The target is a leucine rich repeat variant from Demequina.

Target sequence: MARGFNYAPGASDEVELAGKPDLTRTMVQSLASGRNAVVREVIAQRGDLPLGTMVGLAHDRATEVRAALAANPAATEPVLEHLSTDRHVEVLHAVIANPQVPAGIVERLAFHRKDEVRSHAVRRLDELAPVHESVDHGTPELREREPMADVVPMRSQQVSLHDQGGPRPVRTAPVRGFLPAEEA

Starting binder sequence: SARDERLVREFLAFAEEKWPLGEYAKIIFHAKLAIHEVESEELKRELRRILAMVEERDRRARQ

Computed backbone of the complex, before any changes:
Amino acid sequence: MARGFNYAPGASDEVELAGKPDLTRTMVQSLASGRNAVVREVIAQRGDLPLGTMVGLAHDRATEVRAALAANPAATEPVLEHLSTDRHVEVLHAVIANPQVPAGIVERLAFHRKDEVRSHAVRRLDELAPVHESVDHGTPELREREPMADVVPMRSQQVSLHDQGGPRPVRTAPVRGFLPAEEA
Amino acid sequence: SARDERLVREFLAFAEEKWPLGEYAKIIFHAKLAIHEVESEELKRELRRILAMVEERDRRARQ
């Protein structure tokens, strides 16, 4: 058994420390500002983060730290909104997957320039919405089938919507990230 | 509440530290987090007032 006094101060000591349940707020802040990204990543997973620590972690230079914060159930809507504009798709995937993510953030990401982010957002919206079949048009889903070869594309383009060629989701079910705040 | 008071105290300390550094965007972000977490409507209103002041300074500093 090795004695702790001769233990090299390093990542393994601080990584273990960062996971302990009874850290003071000052210790959490200190570890979140350390040089080791692995330590900061462990800190970013905690449920007891001071808000100033969250501000720092949301601006962390290491993508894995920002992604860990984005995945954290303690990250509230303002944190997720900030991270939803991250340049790295790993962070955006974590925002989309966050169990507390407001649907409005995911709806915006369904229009992201990268296909992998859009696809993830669309799947997530299906999980969040109690959509009843396809009568709901709150999602940016494509027509399930192309109205394909019905010559529609070439002739009377005035097909007015009778042919629907267009999709027919009937109701927009916008989900806003509004949780009813208790206004006292 | 003691929780609300702690949140506000921590925000004000953060803001006091960052203000002379010109890091207004971080103060704004912290303020938004605090407004989301504080339960007292009176404290939310005061935080929103501070938020608006810092937002105005941030806009001017970016001119």

All structures and mutation effects here are inferred from computed models of the interface, not measured.

## Step 1: L33M

The binder mutation L33M gives a predicted loss. In helix 2, L33 rests against target L51, P78 and V79. Methionine keeps these partners and also reaches target M54, V55 and T76 as the binder moves. Touching more residues need not mean fitting better: branched leucine may suit this nonpolar patch more than a longer, flexible chain does. The starting design remains the current lead.

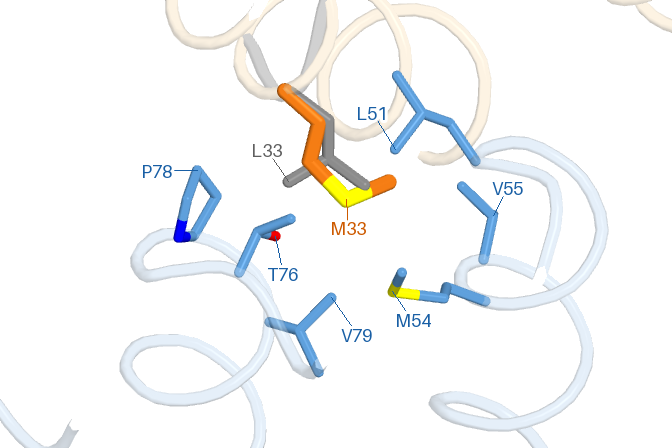
L33M near target L51, M54, V55, T76, P78 and V79, with the old binder overlaid on the new pose (old side chain gray, new orange, target residues blue). Throughout, dashed lines are the polar contacts of just the one model drawn; the description keeps to bonds found in a majority of the models.

## Step 2: F14M

With F14M, predicted binding is sharply reduced. F14, in binder helix 1, covers target G52 and V55, whereas the variant cannot be placed reliably on the target. Glycine has no side chain, so it probably leaves a shallow surface that a broad ring covers well.

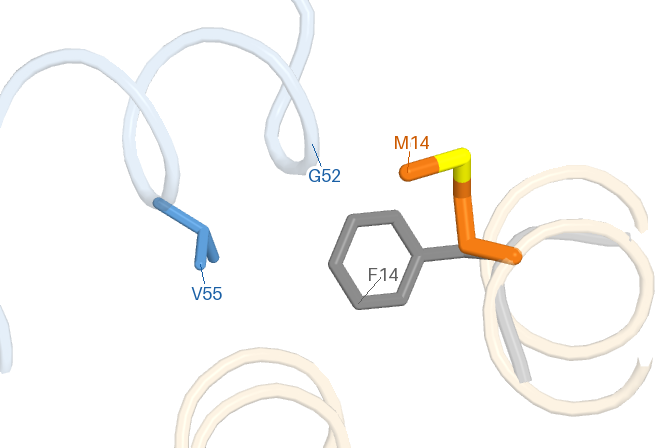
F14M overlaid on the earlier pose, with target G52 and V55.

## Step 3: E37A + E55Q

Together, E37A + E55Q improve predicted binding. In helix 2, E37 lies against target L51, which alanine only grazes in the repositioned complex. Binder position 55, in helix 3, has no consistent target contact before or after. Removing a charge beside a hydrophobic residue may help, but the pair shares the credit. This variant becomes the current lead.

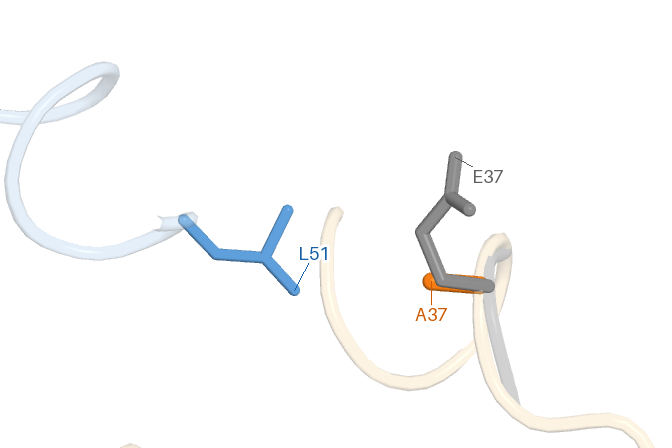
E37A beside target L51, with the old binder overlaid on the new pose.

## Step 4: L33M

On the new lead, L33M has a strongly negative predicted effect. Methionine retains target L51, P78 and V79 and adds T76, but the binder moves and its H36 loses target T76 and P78. The longer side chain may gain its reach at the expense of a neighbor one helical turn away.

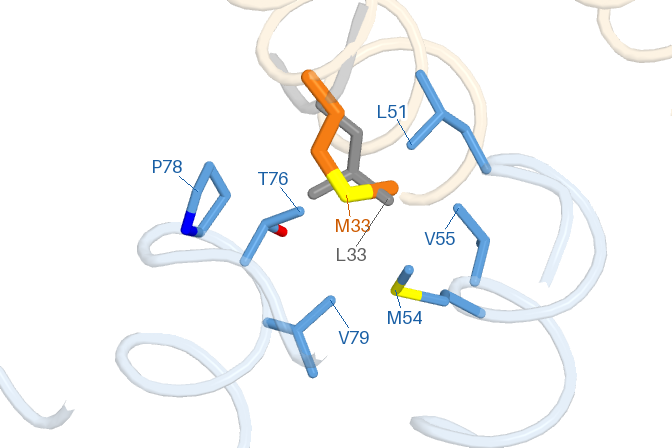
L33M with target L51, M54, V55, T76, P78 and V79.

## Step 5: E46D + R59L

A large predicted loss follows E46D + R59L, both in helix 3. E46 touches target V175, while aspartate, one methylene shorter, has no stable contact in the altered pose. Neither residue at binder position 59 engages the target steadily. Shorter reach, aspartate's weaker helix preference or the loss of arginine's charge could each contribute.

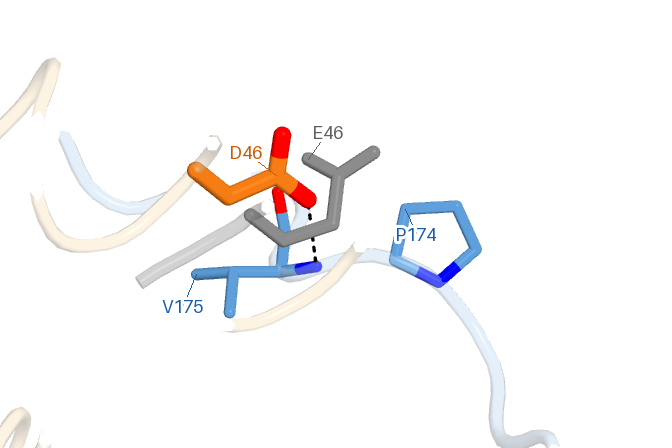
E46D with target P174 and V175.

## Step 6: F29Y + E46K

Predicted binding falls steeply with F29Y + E46K. In helix 2, F29 sits among target V55, A58, H59, P78, V79 and H82, and binder E46 meets target V175. The variant has no dependable modelled placement. Tyrosine's hydroxyl may be hard to accommodate here, although the charge reversal at 46 could also be responsible.

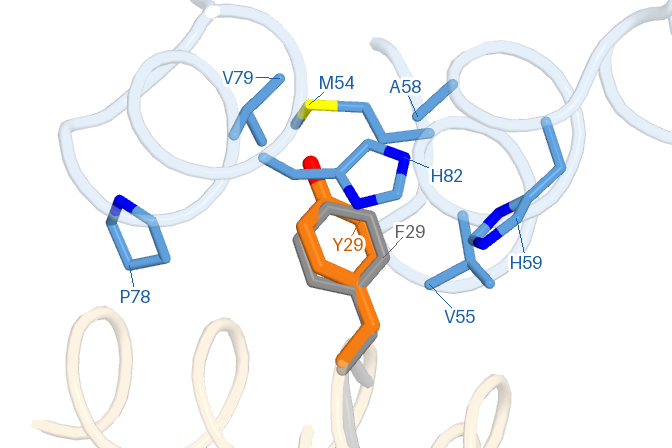
F29Y overlaid on the earlier pose, with target M54, V55, A58, H59, P78, V79 and H82.

## Step 7: M53I

The predicted effect of M53I is negative. The binder settles differently, yet neither side chain at this helix 3 position holds a steady target contact, so the contacts do not explain the result.

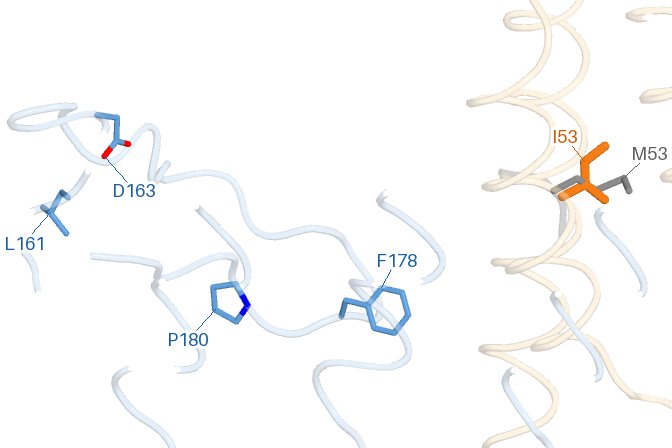
M53I with target L161, D163, F178 and P180.

## Step 8: F14L + Y24Q

F14L + Y24Q produces a large predicted loss. Where F14 covers target G52 and V55, leucine merely brushes G52, and the binder shifts. Position 24, in binder helix 2, lacks a lasting contact either way. Y24Q may contribute, but the result agrees with step 2 in suggesting that aliphatic chains replace the ring poorly.

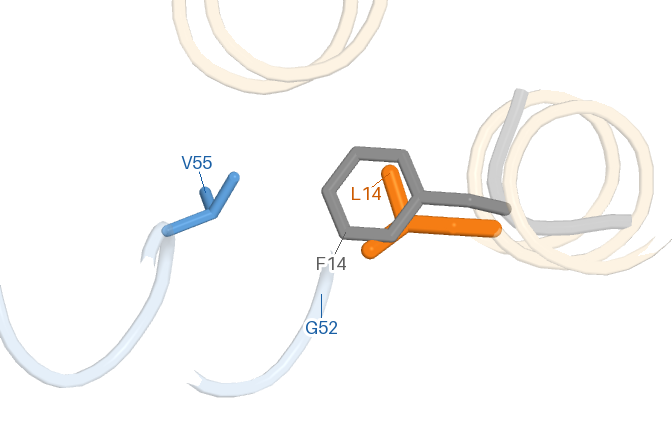
F14L with target G52 and V55.

## Step 9: L33A

L33A greatly reduces predicted binding. Leucine bridges target L51, P78 and V79, and with only a methyl group there, the binder's placement becomes uncertain. Taken with the methionine results, this suggests that the site needs both hydrophobic bulk and a particular shape.

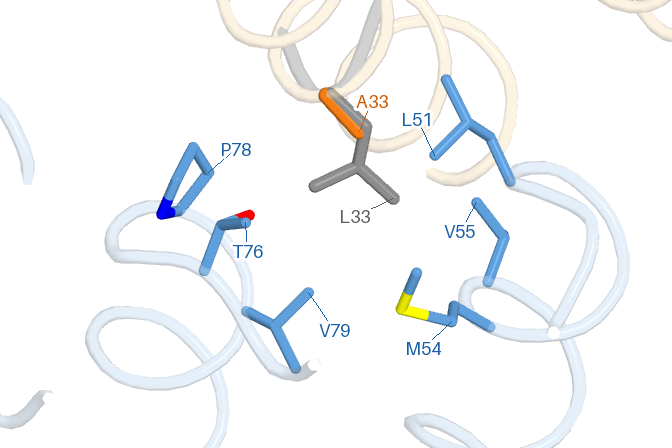
L33A overlaid on the earlier pose, with target L51, M54, V55, T76, P78 and V79.

## Step 10: L7F

L7F, in helix 1, brings a predicted loss. Both side chains lean on target L51, but the binder's position changes. The ring finds no new partner, and its bulk may disturb the existing fit.

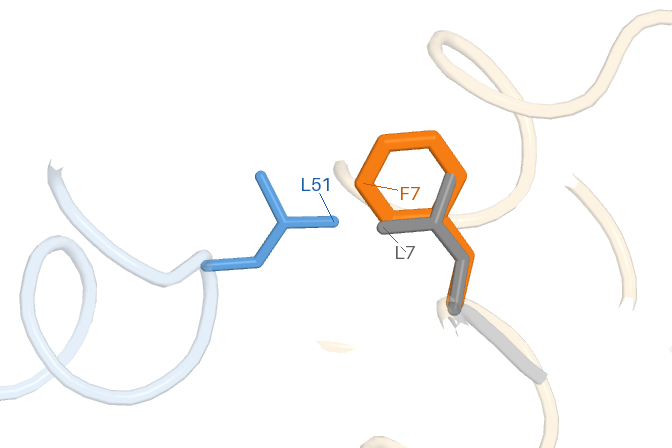
L7F beside target L51.

## Step 11: L7A + L12T

For L7A + L12T, the predicted effect is strongly negative. As the binder moves, A7 scarcely reaches target L51. Also in helix 1, T12 gives up leucine's light contact with target V175 and F178. Both mutations remove nonpolar surface, and either could account for the loss.

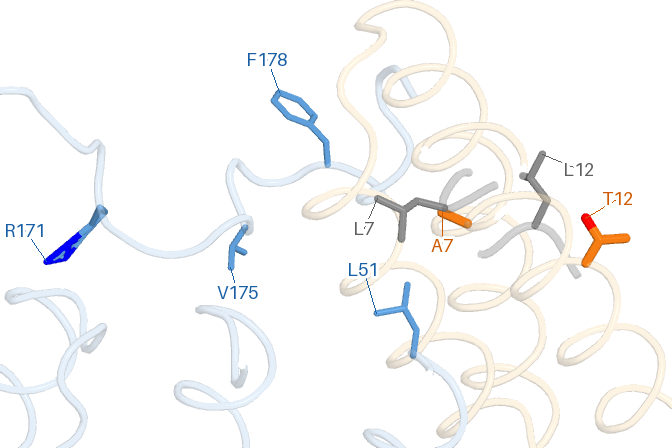
L7A + L12T with target L51, R171, V175 and F178.

## Step 12: F29L

F29L yields a predicted gain. Leucine keeps target V55, H59, P78 and H82 while releasing A58 and V79. Elsewhere, binder L33 gains target M54, and binder R6 no longer rests against target R25. A smaller hydrophobic side chain may let helix 2 seat more comfortably. F29L joins E37A + E55Q in the current lead.

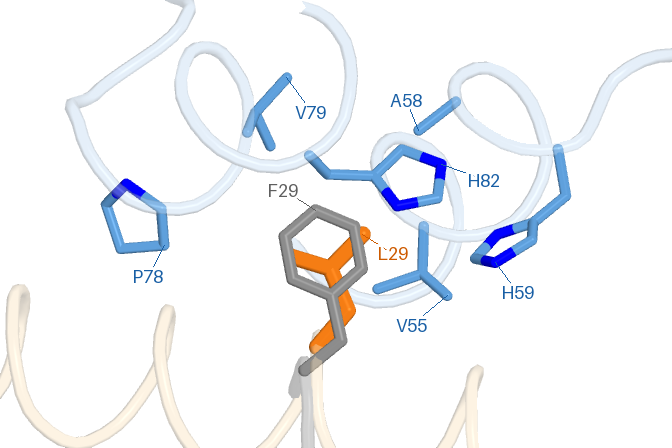
F29L with target V55, A58, H59, P78, V79 and H82.

## Step 13: L29S + E46Y

Predicted binding is much reduced by L29S + E46Y. In the lead, L29 nestles among target V55, H59, P78 and H82, and E46 skims target A173 and V175. No trustworthy arrangement emerges for the variant. Small, polar serine plausibly leaves leucine's site unfilled, though its effect cannot be separated from tyrosine's.

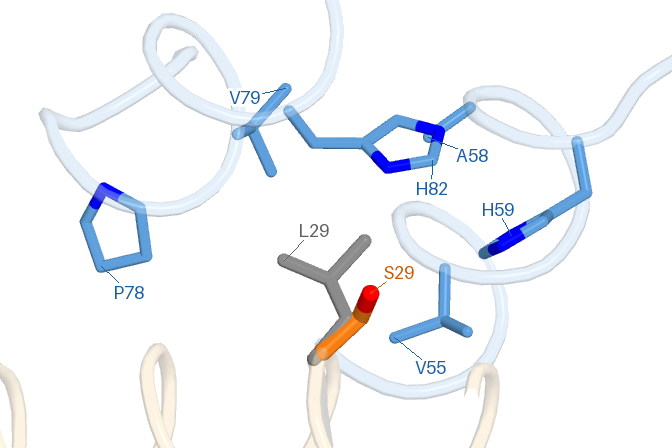
L29S overlaid on the earlier pose, with target V55, A58, H59, P78, V79 and H82.

## Step 14: L29F + A37E

Restoring two starting residues with L29F + A37E causes a large predicted loss. F29 regains target A58 and V79, and E37 again lies against target L51. However, the binder shifts, separating its K32 from target P78 and its L33 from target M54. As in step 4, extra local contacts seem to cost packing nearby.

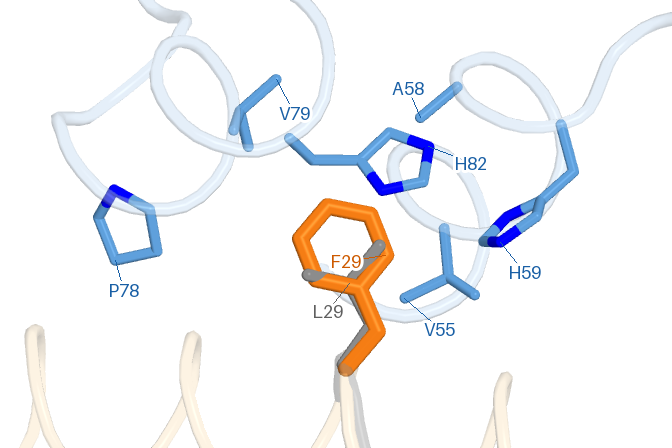
L29F with target V55, A58, H59, P78, V79 and H82, the old binder overlaid on the new pose.

## Step 15: A15L + A37E

A15L + A37E leaves predicted binding essentially unchanged. In helix 1, A15 touches target F178, a contact that leucine lacks in the adjusted pose, while E37 restores fuller contact with target L51. The mutations may offset each other or both matter little, so glutamate at 37 is not clearly harmful by itself. The current lead is kept.

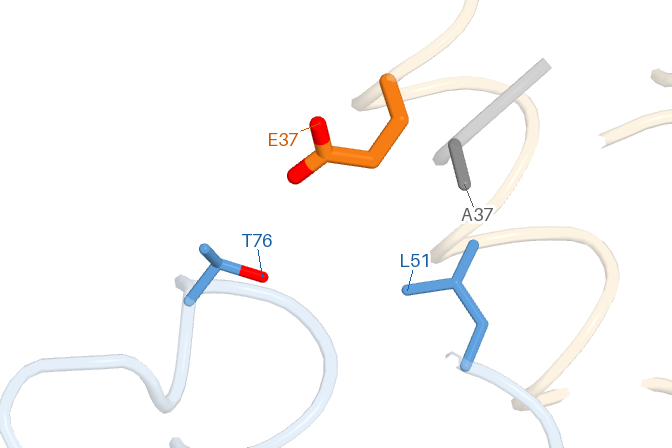
A37E with target L51 and T76.

## The final design and what the target wants

The best design carries F29L + E37A + E55Q, and its predicted binding is greatly improved over the start, with a confidently modelled interface.

Final binder sequence: SARDERLVREFLAFAEEKWPLGEYAKIILHAKLAIHAVESEELKRELRRILAMVQERDRRARQ

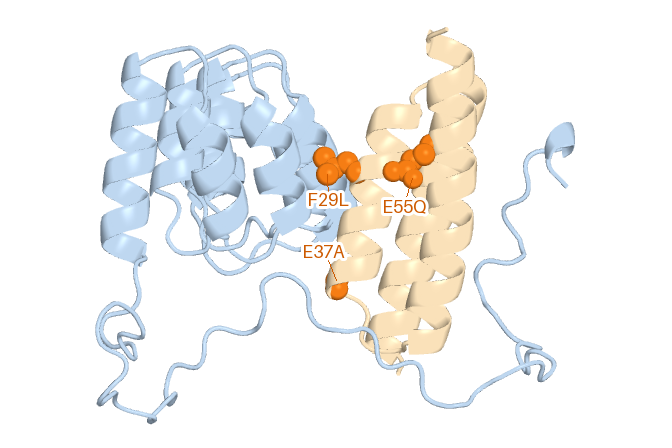
The whole final complex, with the target pale blue, the binder pale orange and the side chains changed by F29L + E37A + E55Q as orange spheres.

The predictions favor closely fitted hydrophobic side chains over the target's helical surface around L51, G52, V55, P78 and V79. On the binder, this means phenylalanine at 14 and leucine at 7, 29 and 33. Binder K26, H30, K32 and H36 add packing around these residues, and binder E10 forms a salt bridge with target R25, although binder R6 puts a like charge nearby. Binder L12, A15, W19, I50 and M53 cover a second patch formed by target loop residues V175, F178 and P180. Preferences at these supporting positions are less certain, since most are never mutated alone.

The predictions argue against methionine at 14, methionine or alanine at 33, phenylalanine at 7 and isoleucine at 53. Polar residues at 29, replacements for E46 and smaller residues at 7, 12 and 14 also look unfavorable, though largely on evidence from paired mutations. Overall, the modelled interface favors side chains that fill their own site while letting their neighbors stay seated, even when an alternative would touch more of the target.